The surface we are looking at belongs to an amidase domain-containing protein from Streptomyces, and our sequence may be just one domain of it. The binder, a nanobody, covers a stretch of strand, the side of a helix and the loops around them.

Here is the target: MKFRCHRPATRISKTDNAQLGDIVFFKWKKERRYNHAAVVTSKVRGHLGLSQHGIKNHTTLDDVLARYRGTSNPIQRVLIIRPRSAK

And here is the starting nanobody: QVQLQESGGGLVQAGGSLRLSCAASGNTDIIVEMGWYRQAPGKEREFVAAILITGSTHYADSVKGRFTISRDNAKNTVYLQMNSLKPEDTAVYYCASEYEEYWGQGTQVTVSS

Structure prediction before any mutation:
């Protein structure tokens, strides 16, 4: 990764603090690193709507986590990053 | 990395209540699921309850309606409210995170008849 002299992205430590445009990274149990990302596209009654790689069916963070819960390879952690301000 | 610290265990009479707490500390990304497991002497460790960062909850059938799991996002702490306790609930209760990757040391709950 190449170093650049500009403001770093902000880590959002709680889902309650997520905003539209934030990026959610997912880490699965069997993976050593975060390997998928989605963009927060809505926030309704605290539930985050996500878009990733053309997923269109009103997918929420709740739905993504539930899909893999109880399987051999669930999602263990998420990392939420706020992109640098366009200012 | 993650340290889990349970508290709130003890001795209680059947029909009584206890509230367990589990505080998570250390360098933590957002942990998707935290929960409670228990192990009675001579038995395998069993699932009790879990709560996701989204607020969704899951319970073992043996505790539904009696136990309630909750999460305080501000304190990064998970609670287990145990009501209508039975002698069969006697066990060491363990807090766990990341689908059982991190475990607390356990807290003893003893329910006398």
């Amino acid at each position: 990764m190449k170093f650049r002299c500009h403001r770093p992205a902000t880590r959002i430590s709680k889902t309650d603090n997520a905003q539209l445009g934030d990026i959610v990274f997912f880490k699965w149990k069997k993976e050593r690193r975060y390997n998928h990302a989605a963009v927060v596209t809505s926030k309704v009654r605290g539930h985050l709507g996500l878009s990733q790689h053309g997923i269109k069916n009103h997918t929420t963070l709740d739905d993504v986590l539930a899909r893999y819960r109880g399987t051999s390879n669930p999602i263990q952690r998420v990392l939420i990053i706020r992109p640098r301000s366009a200012k | 990395q993650v340290q889990l610290q349970e508290s709130g265990g003890g001795l209680v009479q059947a029909g009584g209540s206890l509230r367990l707490s589990c505080a998570a500390s250390g360098n933590t990304d957002i942990i998707v699921e935290m929960g409670w497991y228990r192990q009675a002497p001579g038995k395998e460790r069993e699932f009790v309850a879990a709560i996701l960062i989204t607020g969704s909850t899951h319970y073992a059938d043996s505790v539904k309606g009696r136990f309630t799991i909750s999460r305080d996002n501000a304190k990064n702490t998970v609670y287990l409210q145990m009501n209508s306790l039975k002698p069969e609930d006697t066990a060491v209760y363990y807090c766990a995170s990341e689908y059982e990757e991190y475990w607390g040391q356990g807290t003893q709950v003893t329910v006398s008849s």

Every structure and outcome that follows is a computed prediction, with nothing measured at the bench. Numbering runs sequentially along each chain, not by an antibody scheme. Each mutant is made from, and compared with, the best nanobody so far, which I call the baseline.

We begin in CDR2 with H58D. The nanobody's His58 lies against target Arg69 and hydrogen-bonds to it. With H58D, the binder likely ranks far below the baseline. No reliable binding arrangement emerges. Aspartate beside arginine looks attractive on paper, but the histidine ring's reach and flat face may matter more than charge.

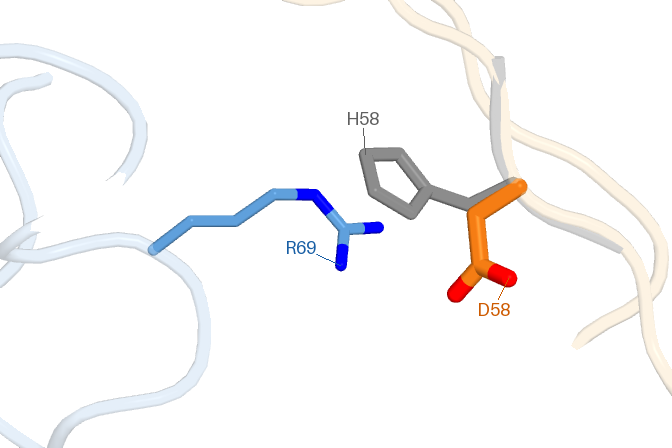
H58D is laid onto the earlier pose near target Arg69, with the old side chain gray, the new one orange and the target blue. Throughout, dashed lines are the polar contacts of just the one model drawn; the discussion ignores those that don't recur across predictions.

In CDR1 we have I30V. Ile30 touches target Ser13, Val78 and Ile80, and its backbone hydrogen-bonds to that of Val78. Modeling suggests that the binder loses affinity. Valine keeps those contacts except Ile80, and the nanobody's Tyr99 leaves target Arg69. The shorter side chain probably covers this patch less fully.

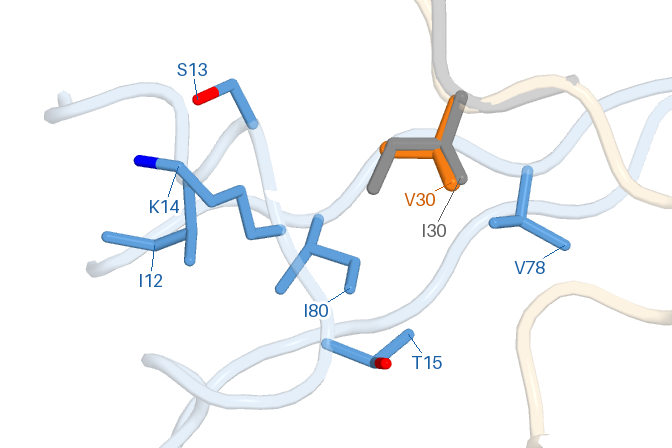
I30V is shown among target Ser13, Val78 and Ile80.

E33P replaces the nanobody's Glu33, which forms a salt bridge with target Arg69. In this mutant, predicted binding is greatly diminished. The nanobody cannot be placed with confidence. Proline removes the charge and constrains the backbone, and either could be responsible.

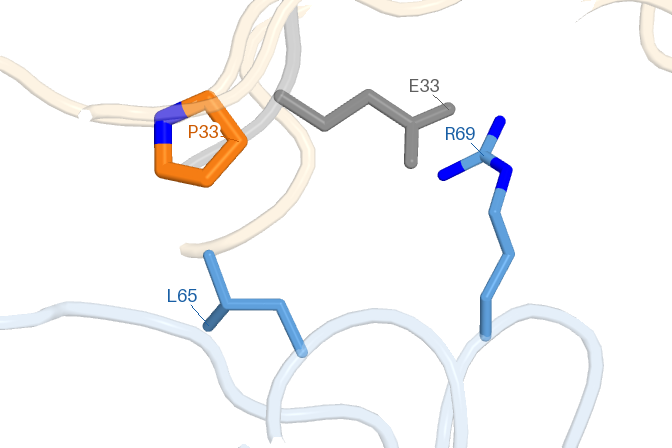
E33P appears with target Leu65 and Arg69.

E33D shortens that same partner of target Arg69 by one carbon. With E33D, the binder likely falls far below the baseline. Again there is no dependable complex to inspect, so negative charge alone seems insufficient here.

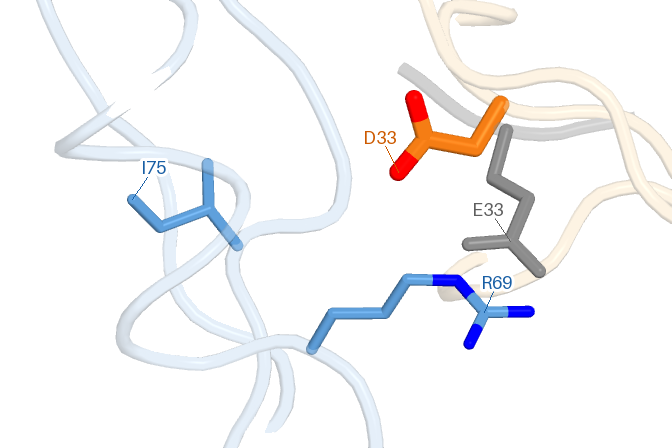
E33D is laid onto the earlier pose beside target Arg69 and Ile75.

Moving to CDR3, we come to E98W. Glu98 rests against target Gln76 and Arg77, with a backbone hydrogen bond to the first and a salt bridge to the second. Modeling suggests a loss of affinity. Tryptophan finds no lasting contact, and the nanobody's Tyr99 loses target Arg69. A bulky neutral ring apparently cannot stand in for the charge pair.

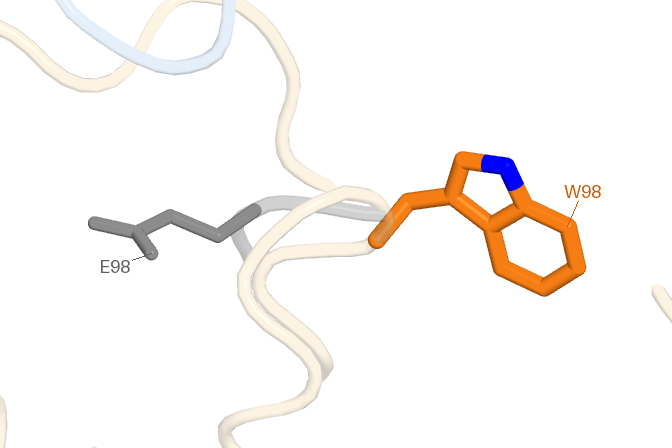
E98W is shown with the old binder laid onto the new pose and no target residue near enough to draw.

Now consider V32Y. The nanobody's Val32 nestles among target Leu65, Ile75, Gln76 and Arg77, pairing backbone to backbone with Gln76. Predicted binding is sharply diminished, and no convincing complex forms. Tyrosine is probably too large for this spot between helix and strand.

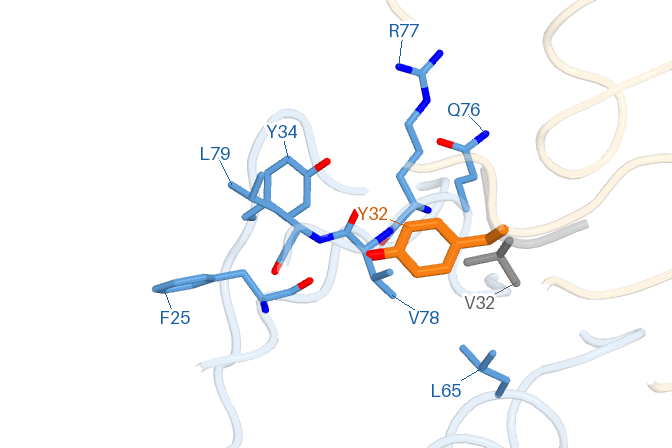
V32Y is laid onto the earlier pose near target Leu65, Gln76, Arg77 and Val78.

I30Q puts a polar side chain where isoleucine meets target Ser13, Val78 and Ile80. The binder likely ranks alongside the baseline. Glutamine keeps the backbone pairing, lies along target Arg77, Val78 and Leu79, and hydrogen-bonds to target Tyr34. The nanobody's Asp29 loses its own bond to Tyr34, while its Thr54 gains one to target Asp62. These trades seem to cancel, and we stay with isoleucine.

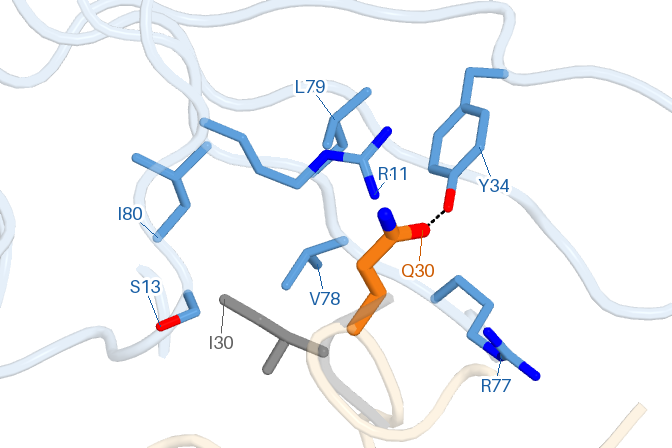
I30Q is shown with target Tyr34, Arg77, Val78 and Leu79.

V32L adds one carbon to the valine that sits between target Leu65 and the strand at Gln76. Modeling suggests a large loss of affinity, with no trustworthy placement of the nanobody. Leucine is hydrophobic too, so the trouble is probably its size or branching.

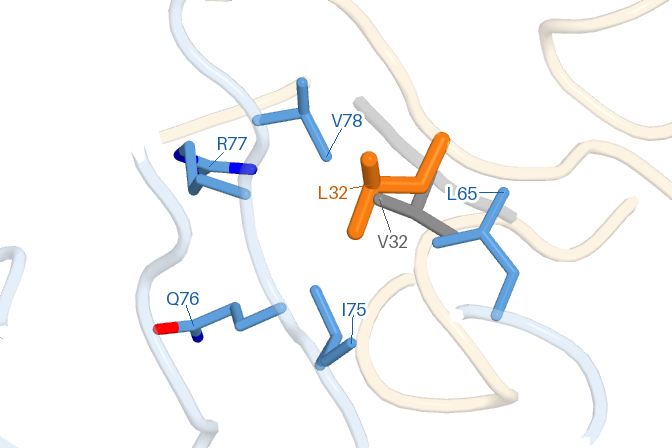
V32L appears among target Leu65, Ile75, Gln76 and Arg77.

Y99F removes the hydroxyl from Tyr99 in CDR3, which touches target Arg69, Pro74, Ile75 and Gln76. In this mutant, computed binding is diminished. Phenylalanine retains only Pro74. The hydroxyl may help seat the ring, although it shows no hydrogen bond to the target in the baseline.

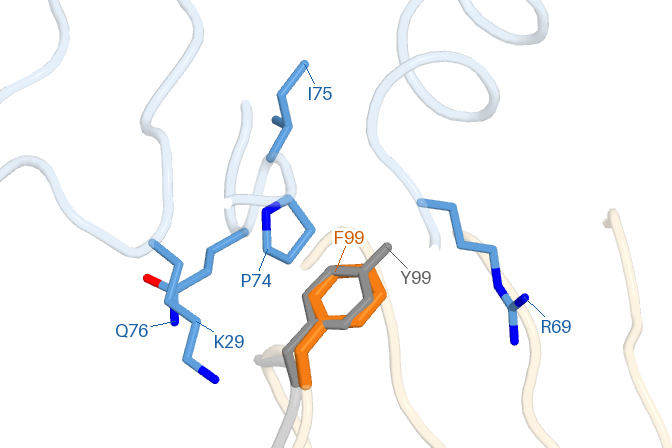
Y99F is shown with target Lys29, Arg69, Pro74, Ile75 and Gln76.

Back in CDR2, I53V trims an isoleucine that contacts target Thr15 and Leu65. With I53V, the binder likely ranks above the baseline. Valine touches only Thr15, but the nanobody's Thr28 gains a backbone hydrogen bond to target Arg11, and its Asp29 settles against target Tyr34. Perhaps less bulk here lets CDR1 sit more snugly. We carry I53V forward in the new baseline.

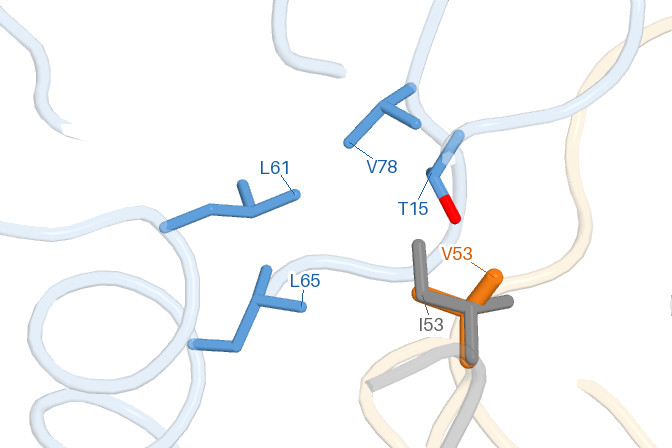
I53V appears with target Thr15, Leu61, Leu65 and Val78.

E98Q neutralizes the glutamate that contacts target Gln76 and pairs with Arg77. Modeling suggests that the binder loses affinity. Glutamine has no stable hold on the target. The nanobody's Thr28 loses its bond to target Arg11 and its Tyr99 leaves target Arg69, although its Glu33 regains a salt bridge to that arginine. Since the size hardly changes, the missing charge is the likely cause.

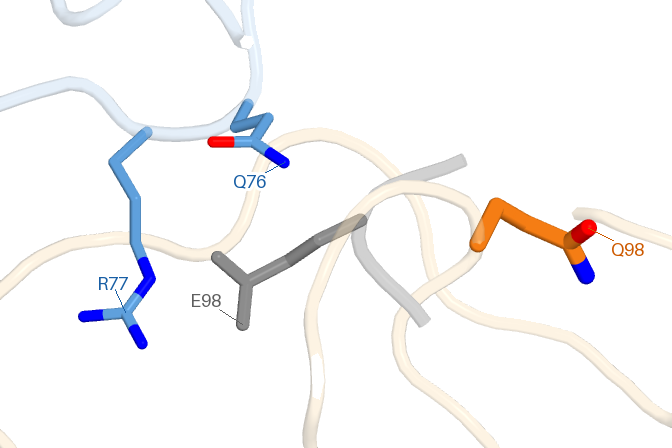
E98Q is shown beside target Gln76 and Arg77.

V53T swaps a methyl for a hydroxyl on the valine touching target Thr15. Predicted binding is diminished. Threonine keeps that contact and even adds a backbone hydrogen bond to Thr15, so the contacts do not explain the result. One possibility is the cost of stripping water from the hydroxyl.

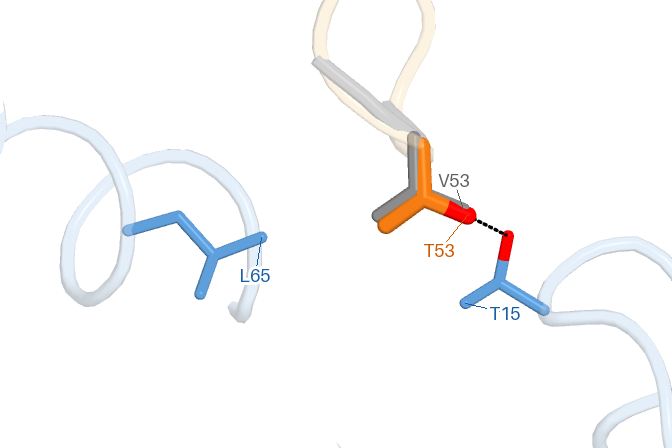
V53T appears with target Thr15 and Leu65.

V32G removes the side chain lodged among target Leu65, Ile75, Gln76 and Arg77. The binder likely ranks far below the baseline, and its position on the target becomes uncertain. Glycine presumably leaves a hollow and loosens the backbone that pairs with the strand.

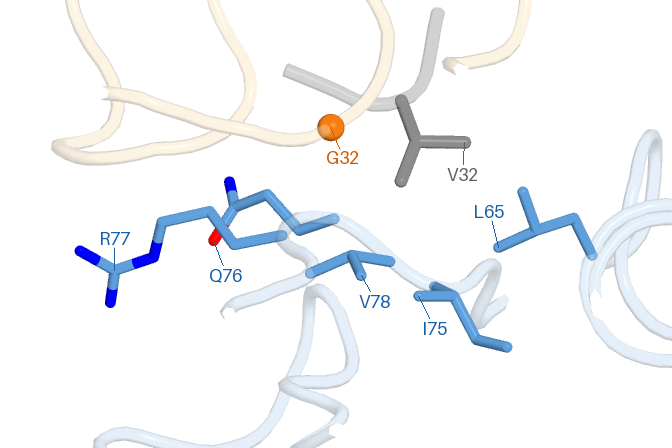
V32G is shown among target Leu65, Ile75, Gln76 and Arg77.

E33A cuts back the nanobody's Glu33, which in this baseline only grazes target Gln76. Modeling suggests a steep loss of affinity, and no well-defined complex results. So faint a contact cannot account for that. With proline and aspartate also faring badly, glutamate may be supporting the nanobody's own loop shape.

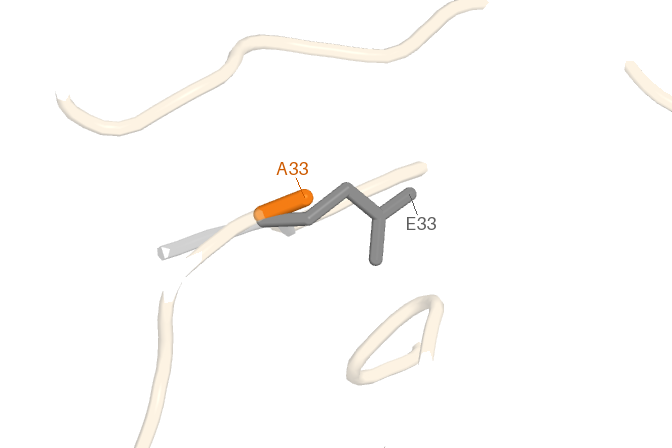
E33A is laid onto the earlier pose, with no target residue close enough to draw.

E98D shortens the acid that lies against target Gln76 and Arg77. In this mutant, predicted binding is enhanced. Aspartate keeps the salt bridge to Arg77, along with the contact and backbone hydrogen bond to Gln76, but no longer presses against the arginine. A shorter side chain may hold the charge pair with less flexibility to give up. E98D joins the baseline.

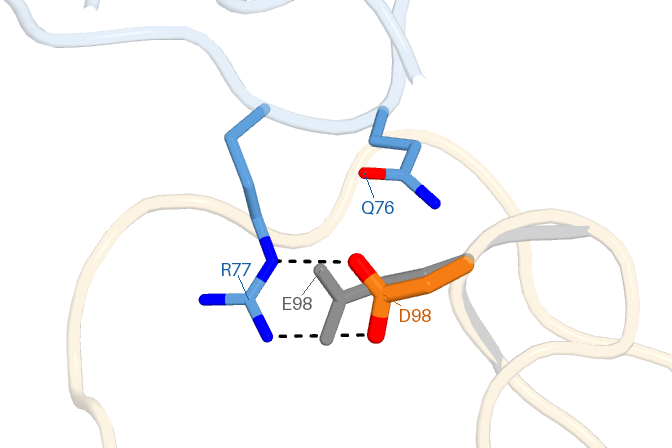
E98D is shown beside target Gln76 and Arg77.

On this background we revisit H58D, with the nanobody's His58 still resting on and hydrogen-bonding to target Arg69. The binder likely ranks far below the baseline. As before, no credible arrangement appears, which suggests that gains elsewhere do not make the histidine dispensable.

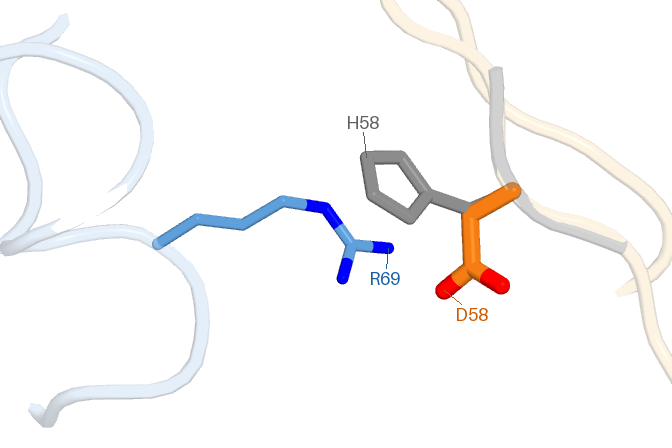
H58D is laid onto the baseline's pose next to target Arg69.

The best design overall is I53V+E98D, which is predicted to bind far better than the starting nanobody and has a confidently modeled interface.

Here is its sequence: QVQLQESGGGLVQAGGSLRLSCAASGNTDIIVEMGWYRQAPGKEREFVAAILVTGSTHYADSVKGRFTISRDNAKNTVYLQMNSLKPEDTAVYYCASDYEEYWGQGTQVTVSS

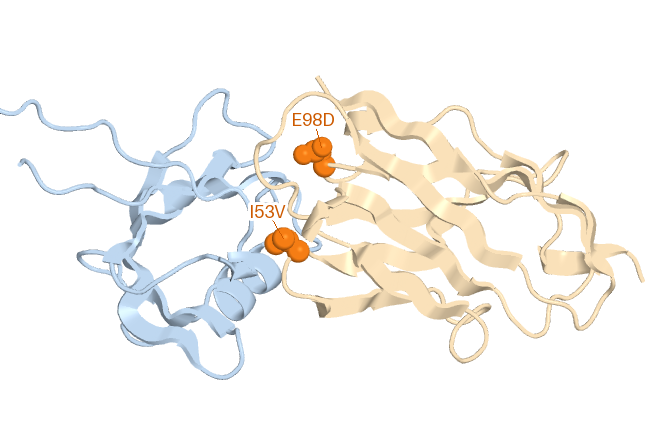
The whole final complex shows the target in pale blue, the binder in pale orange and the I53V+E98D side chains as orange spheres.

So what does this target want from a binder? The predictions favor a CDR1 that pairs its backbone with the target strand, binder position 30 with target Val78 and position 32 with target Gln76. They favor valine at 32, and isoleucine or glutamine over valine at 30. Nearby, the binder's polar Thr28 and acidic Asp29 engage target Arg11.

Around that core, they favor an acid at binder position 98, preferably aspartate, facing target Arg77, and a small hydrophobic valine at 53 against target Thr15. They also favor keeping the binder's His58 and Tyr99, whose rings meet target Arg69, and its Glu33, even though that residue has no steady target contact in the final complex.

What they advise against is enlarging or removing the side chain at 32, neutralizing 98, putting threonine at 53 or aspartate at 58, dropping the hydroxyl at 99, and replacing the glutamate at 33.